# A minibinder against a peroxidase-related enzyme

Target sequence: MSWIEIIGPERAEAELARTYQRVARGGAIDNVLLIHSQRPHTLDGHLALYRSVLHHPRNTLGRAFAEAIGVRVSRLNGCAYCVAHHLAGMDQALADPALAQRWQQALESGKFDTVFEARQRTALAYVDQLTRSPATIRQADIEALHDAGWSDGEILEINQVAAYFAYANRTVLGLGVALEGN

Starting binder sequence: SLEEKKEKIYDFFEKNMDVIEEKGGDLFDKWLKAQSKIKDLFYAGKSKEAIALFDKTAQEFKKYTKPV

Predicted complex (target, then binder):
Amino acid sequence: MSWIEIIGPERAEAELARTYQRVARGGAIDNVLLIHSQRPHTLDGHLALYRSVLHHPRNTLGRAFAEAIGVRVSRLNGCAYCVAHHLAGMDQALADPALAQRWQQALESGKFDTVFEARQRTALAYVDQLTRSPATIRQADIEALHDAGWSDGEILEINQVAAYFAYANRTVLGLGVALEGN
Amino acid sequence: SLEEKKEKIYDFFEKNMDVIEEKGGDLFDKWLKAQSKIKDLFYAGKSKEAIALFDKTAQEFKKYTKPV
Repeated sequence: MSWIEIIGPERAEAELARTYQRVARGGAIDNVLLIHSQRPHTLDGHLALYRSVLHHPRNTLGRAFAEAIGVRVSRLNGCAYCVAHHLAGMDQALADPALAQRWQQALESGKFDTVFEARQRTALAYVDQLTRSPATIRQADIEALHDAGWSDGEILEINQVAAYFAYANRTVLGLGVALEGN
Repeated sequence: SLEEKKEKIYDFFEKNMDVIEEKGGDLFDKWLKAQSKIKDLFYAGKSKEAIALFDKTAQEFKKYTKPV
């Protein structure tokens, strides 16, 4: 299940039990959330960032494209756990199985041309570079996003979604978090 | 105006998010899904549909939330 001990819901007390009550969905808690059990305050930080980048009412990217960024980051980092979870979120947000499969194939291959719109493709190119080699990002890369019509707020959102998924990928991969049902 | 109405709707979600998140579980999931769909409808220019969905959502969550 993971390479460190998880304190399950049946053993949870005090702060951890309250946290588990907040995050359960259909009576279940995802393994990426359970892995924080030894230090529940780290789950609070994770959830705060997650909410800020994916669920805040002032975010403007739209849920499907934010999930697509997350899938792409997770694919590049080799995090099958995060790919599986966030493909599901993307599919739900798109609510169009044919489109979802086309996005999935493009995000897997990195061949965006026939699937994503021109503006989206510039965001995904930025996300690829940021994920692979963040130290290589230059002002000209931001100017390319501006030229494609992204505002500063939208650029920040793209950046923060990519950064969140890099964080989540490290949590999963670095602690051996297994996909649910294994 | 439409812009004022959108602002009040986003304020409602922002103001009440912590309270609903503390209730947690499936309730919070339902809340987030409604928020996301309302935003998508506004971005698609379907403002009347977005407002109708908001009115339904606000009524559904009335016992947990404060009006704006």

All structures and outcomes here are computed, and none has been tested by experiment.

## 1. Glu21→Arg

In the starting design, the initial reference, Glu21 on the binder's first helix lies against target Arg51 and forms a salt bridge with it. With arginine in its place, the mutant comes out behind in the prediction. It has no reliable pose, probably because reversing the charge turns attraction into repulsion.

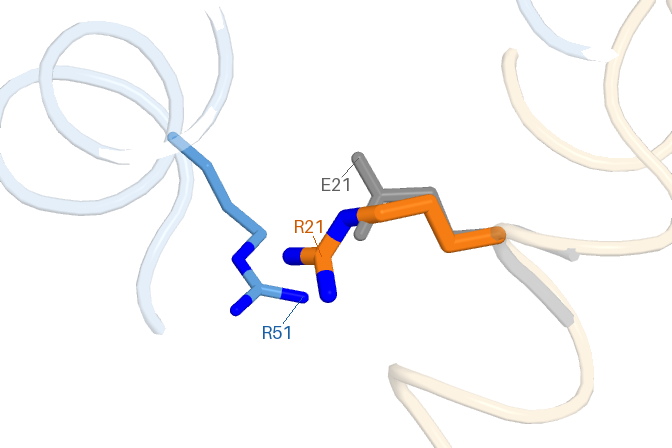
Glu21→Arg overlaid on the reference pose near target Arg51, with the old side chain gray, the new one orange and target residues blue. In every panel, a dashed line is a polar contact in that particular model; the text goes by what most predictions agree on, which may be fewer bonds.

## 2. Glu22→Thr

Binder Glu22, also on the first helix, only grazes target Arg22. Threonine leaves the modelled interaction essentially unchanged. It rests against Arg22, and binder Asp26 gains contact with target Arg25, but these additions seem to count for little. The reference keeps Glu22.

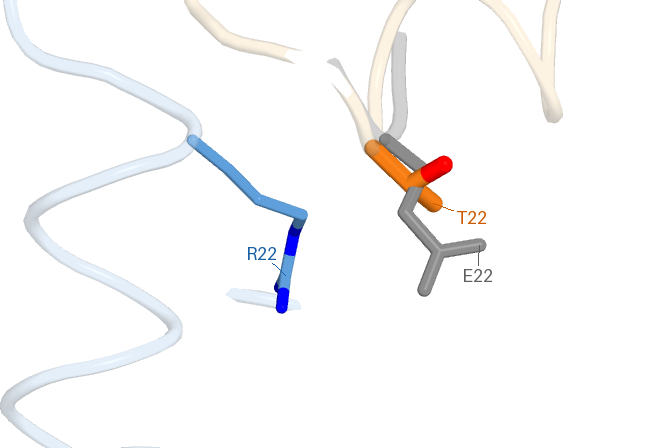
Glu22→Thr beside target Arg22.

## 3. Phe13→Leu

This edit replaces a first-helix ring that sits against target Pro57. The modelled interaction gets stronger, and the mutant becomes the reference. Leucine keeps the proline contact, while binder Met17 now also reaches target His56. The smaller hydrophobic side chain may let the helix settle more snugly against this loop.

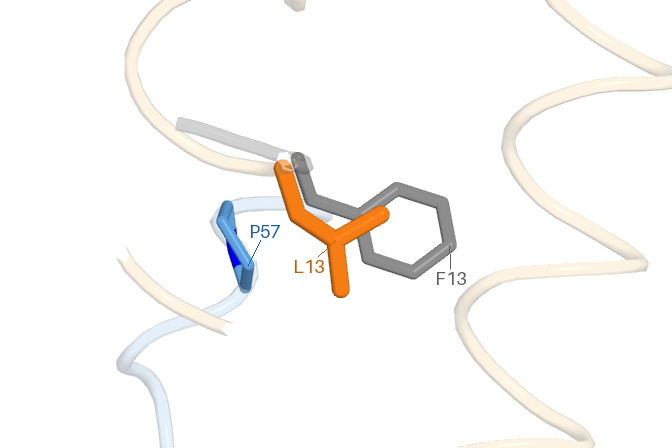
Phe13→Leu beside target Pro57.

## 4. Asp26→Tyr, Gln35→Phe and Lys39→Met

These second-helix residues all hydrogen-bond to the target's backbone: Asp26 at Gly26, Gln35 at His55, and Lys39 at Pro57 and Asn59. Gln35 and Lys39 also lean on Pro57. The mutant falls far behind in the prediction, with no dependable placement. Losing polar groups matched to the backbone is a plausible cause, though the edits cannot be judged separately.

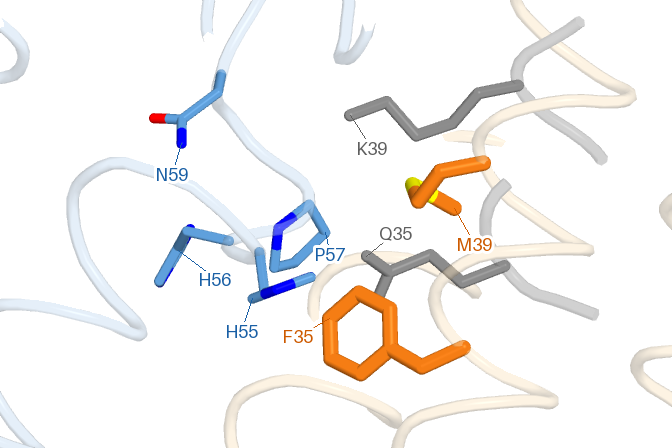
Gln35→Phe and Lys39→Met with target His55, His56, Pro57 and Asn59.

## 5. Glu14→Asp

From the first helix, binder Glu14 touches target His56 and pairs with target Arg58. Shortening it to aspartate makes the modelled interaction much weaker, and the pose becomes uncertain. Since the charge is the same, reach is the likely issue, although aspartate is also less favorable in a helix.

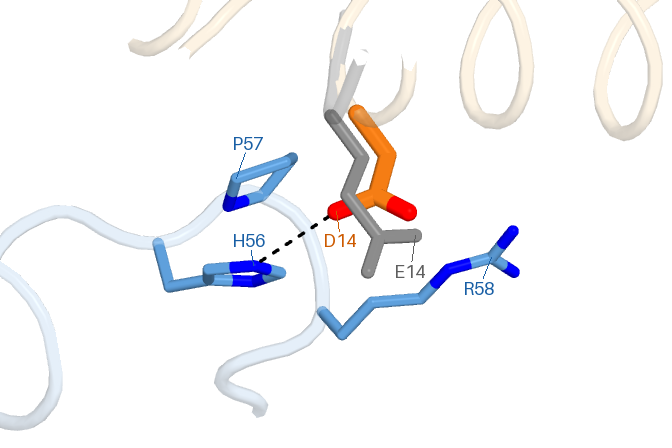
Glu14→Asp with target His56, Pro57 and Arg58.

## 6. Glu7→Leu, Glu21→Phe and Gln35→Ser

Binder Glu7 and Glu21 form salt bridges with target Arg58 and Arg51, respectively, and Gln35 bonds to the backbone of target His55. In the prediction this mutant trails the reference by a wide margin. No convincing pose emerges. Removing acids that face arginines while shortening a backbone partner could explain this, but each edit's share is unknown.

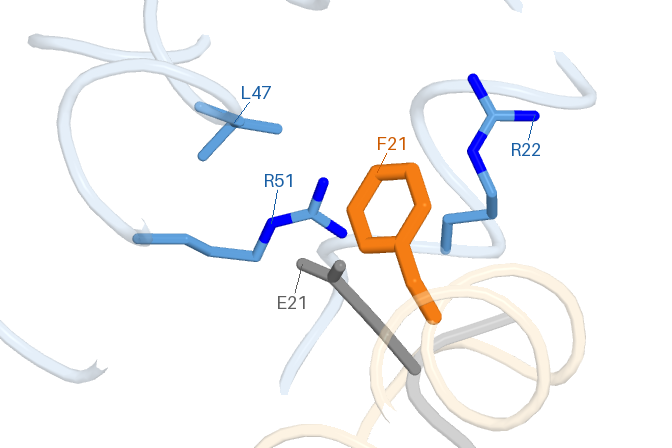
Glu21→Phe with target Arg22, Leu47 and Arg51.

## 7. Asp29→Glu, Leu32→Gln and Gln35→Tyr

Along the binder's second helix, Asp29 pairs with target Arg25, Leu32 rests on target His55, and Gln35 meets that histidine's backbone and Pro57. The modelled interaction gets far weaker, and the binder cannot be placed with confidence. A longer acid, a lost hydrophobic contact or a bulky ring in place of an amide could each be responsible.

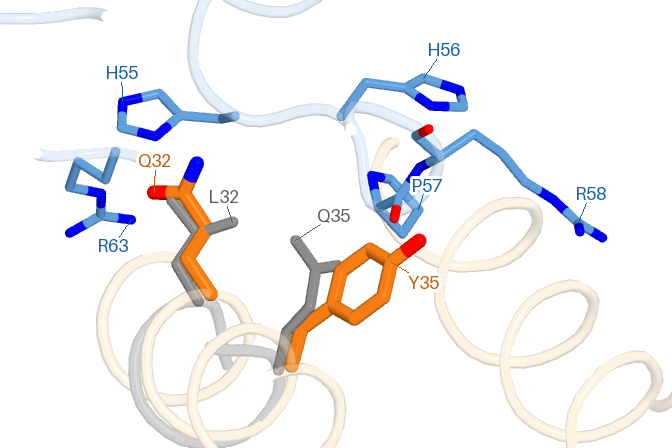
Gln35→Tyr and Leu32→Gln overlaid on the reference pose, with target His55, His56, Pro57, Arg58 and Arg63.

## 8. Gly25→Ala

Binder Gly25, early in the second helix, uses its backbone to hydrogen-bond with the backbone of target Arg22 and with target Arg25. The alanine mutant comes out ahead in the prediction and takes over as the reference. The Arg22 bond survives, while the Arg25 bond gives way to packing against target Val23 and Arg25. The added methyl probably fills a small gap and may steady the helix.

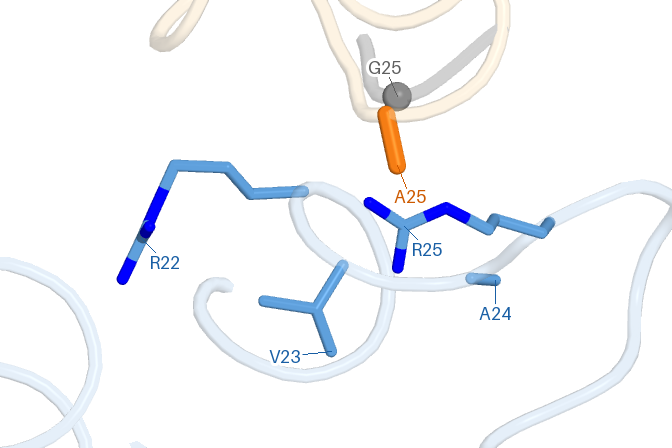
Gly25→Ala with target Arg22, Val23, Ala24 and Arg25.

## 9. Phe28→Tyr

This edit adds a hydroxyl to a second-helix ring that lies against target Arg51. The modelled interaction weakens sharply. Tyrosine hydrogen-bonds to Arg51 in place of the earlier packing, apparently a poor exchange. A hydroxyl is costly to strip of water, and it may push the ring out of position.

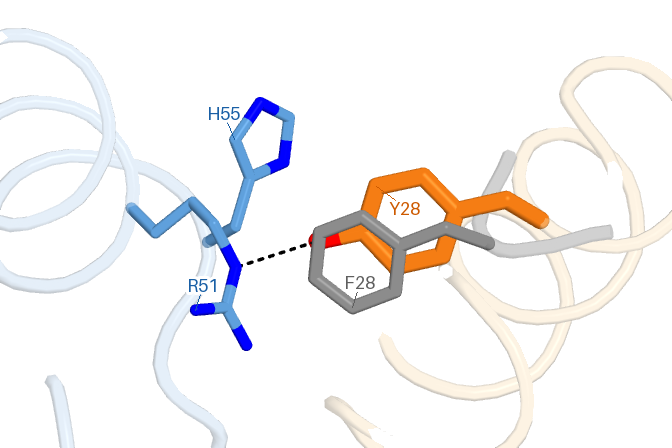
Phe28→Tyr with target Arg51 and His55.

## 10. Leu32→Lys

Binder Leu32 offers a hydrophobic surface to target His55. Lysine puts the mutant far behind in the prediction, without a trustworthy pose. A flexible, charged side chain presumably covers the histidine poorly, and its positive charge is ill suited to an arginine-rich site.

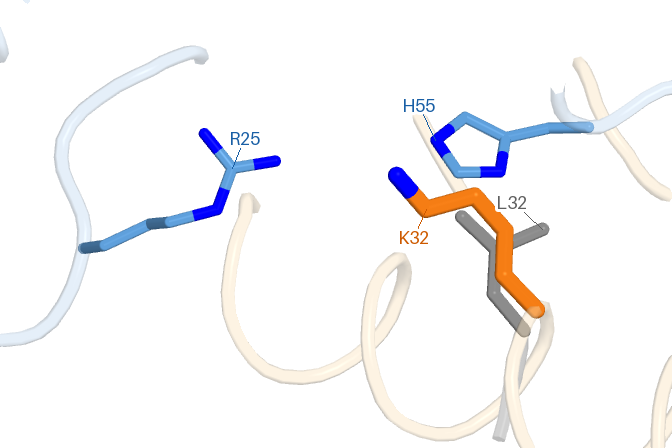
Leu32→Lys overlaid on the reference pose, with target Arg25 and His55.

## 11. Tyr10→Gln, Asp11→Gln and Met17→Gln

On the binder's first helix, Tyr10 contacts target Pro57 and Arg58, Asp11 pairs with Arg58, and Met17 lies across target Arg51, His55 and His56. With glutamine at each position, the modelled interaction is much weaker and the pose is unresolved. The mutant gives up hydrophobic surface and a negative charge together, and either loss might matter.

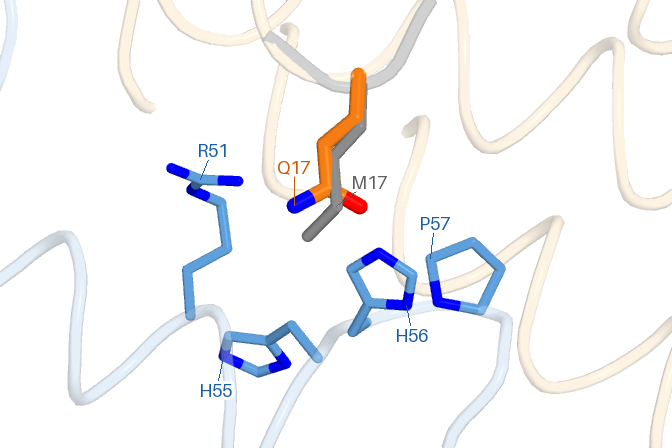
Met17→Gln overlaid on the reference pose, with target Arg51, His55, His56 and Pro57.

## 12. Asp11→Leu, Ala25→Gly and Leu32→Val

Binder Asp11 forms a salt bridge with target Arg58, Ala25 nestles against target Val23 and Arg25, and Leu32 covers target His55. The prediction places this mutant far behind and finds no clear pose. Glycine reverses an earlier gain, but previous references held a pose with it, so the lost acid or the shorter valine probably contributes.

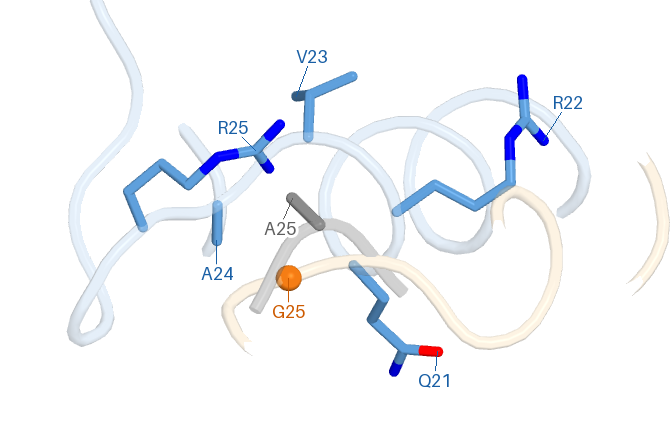
Ala25→Gly with target Gln21, Arg22, Val23, Ala24 and Arg25.

## 13. Lys39→Arg

Binder Lys39 lies against target Pro57 and hydrogen-bonds to the backbone of both Pro57 and Asn59. With arginine, the modelled interaction gets weaker. The Asn59 bond remains, but the contacts with Pro57 disappear. The broad guanidinium group seems to fit this loop less well than lysine's compact amine.

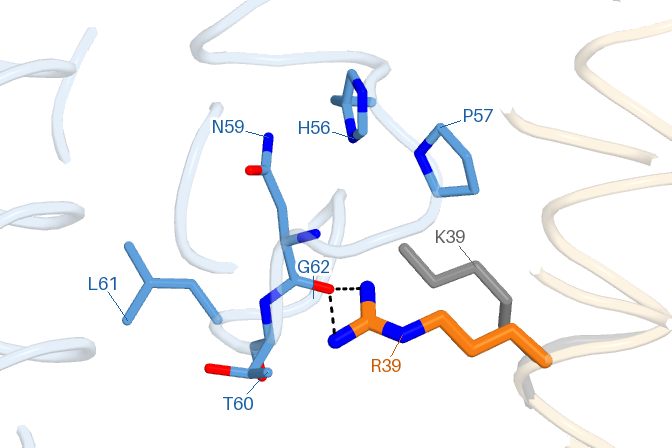
Lys39→Arg with target His56, Pro57, Asn59, Thr60, Leu61 and Gly62.

## 14. Asp26→Pro

Binder Asp26 touches target Arg25 and hydrogen-bonds to the backbone of target Gly26. The proline mutant comes out behind in the prediction. It merely brushes target Ala24. Proline has no polar side chain to replace the hydrogen bond, which likely accounts for the decline.

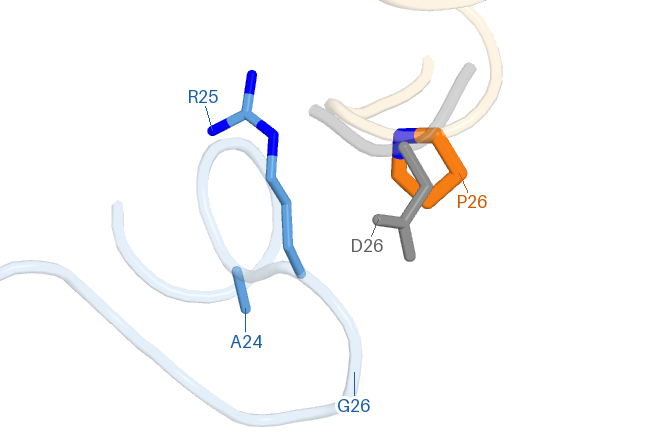
Asp26→Pro with target Ala24, Arg25 and Gly26.

## 15. Met17→Phe, Leu32→Ile and Tyr43→Thr

Binder Met17 spans target Arg51, His55 and His56, Leu32 adjoins His55, and Tyr43 on the second helix has no lasting contact with the target. The modelled interaction gets much stronger, making this mutant the new reference.

Phe17 keeps methionine's partners and extends to target Pro57. Ile32 stays on His55, and Thr43 likewise makes no lasting contact. Binder Glu21 gains a salt bridge to target Arg22, while binder Asp18 loses its bridge to Arg51. A ring plausibly suits this patch of histidine and proline, but no mutant isolates its effect.

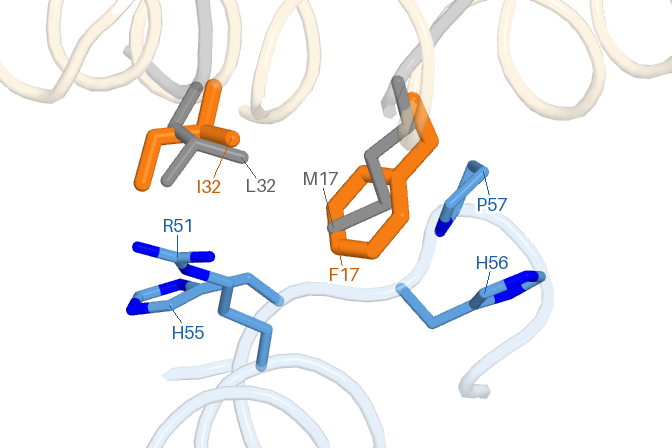
Met17→Phe and Leu32→Ile with target Arg51, His55, His56 and Pro57.

## The resulting design

The best design carries Phe13→Leu, Met17→Phe, Gly25→Ala, Leu32→Ile and Tyr43→Thr. It comes out far ahead of the starting binder in the prediction, with a confidently modelled interface.

Final binder sequence: SLEEKKEKIYDFLEKNFDVIEEKGADLFDKWIKAQSKIKDLFTAGKSKEAIALFDKTAQEFKKYTKPV

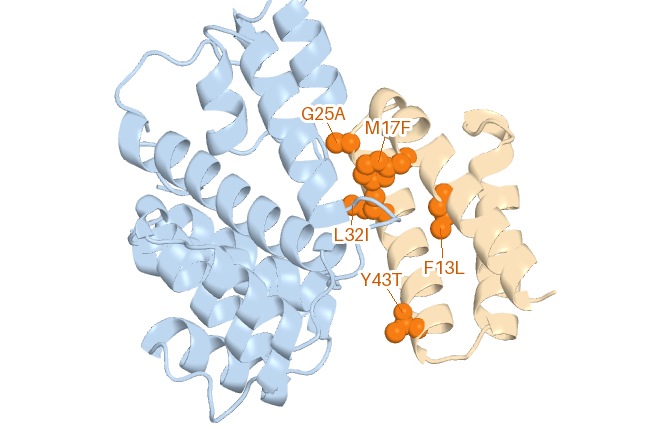
The final complex, with the target pale blue, the binder pale orange and side chains that differ from the start as orange spheres.

## What this target wants from a binder

The predictions favor acids facing the target's arginines: binder Glu7, Asp11 and Glu14 at Arg58, Glu21 at Arg22 and Arg51, and Asp29 at Arg25. Single edits support the glutamates at 14 and 21, while the other acids are altered only in combinations.

Between these charges, the predictions favor hydrophobic side chains on target Arg51, His55, His56 and Pro57, supplied by binder Leu13, Phe17, Phe28 and Ile32. Binder Ala25 adds a small, close contact with target Val23 and Arg25. Binder Asp26, Gln35 and Lys39 provide polar groups for the target's backbone, although Gln35 is never tested alone.

The modelled results argue against positive charge at binder position 21 or 32, a shorter acid at 14, proline at 26, a hydroxyl on the ring at 28 and arginine at 39. At this site, even a chemically conservative edit can weaken predicted binding.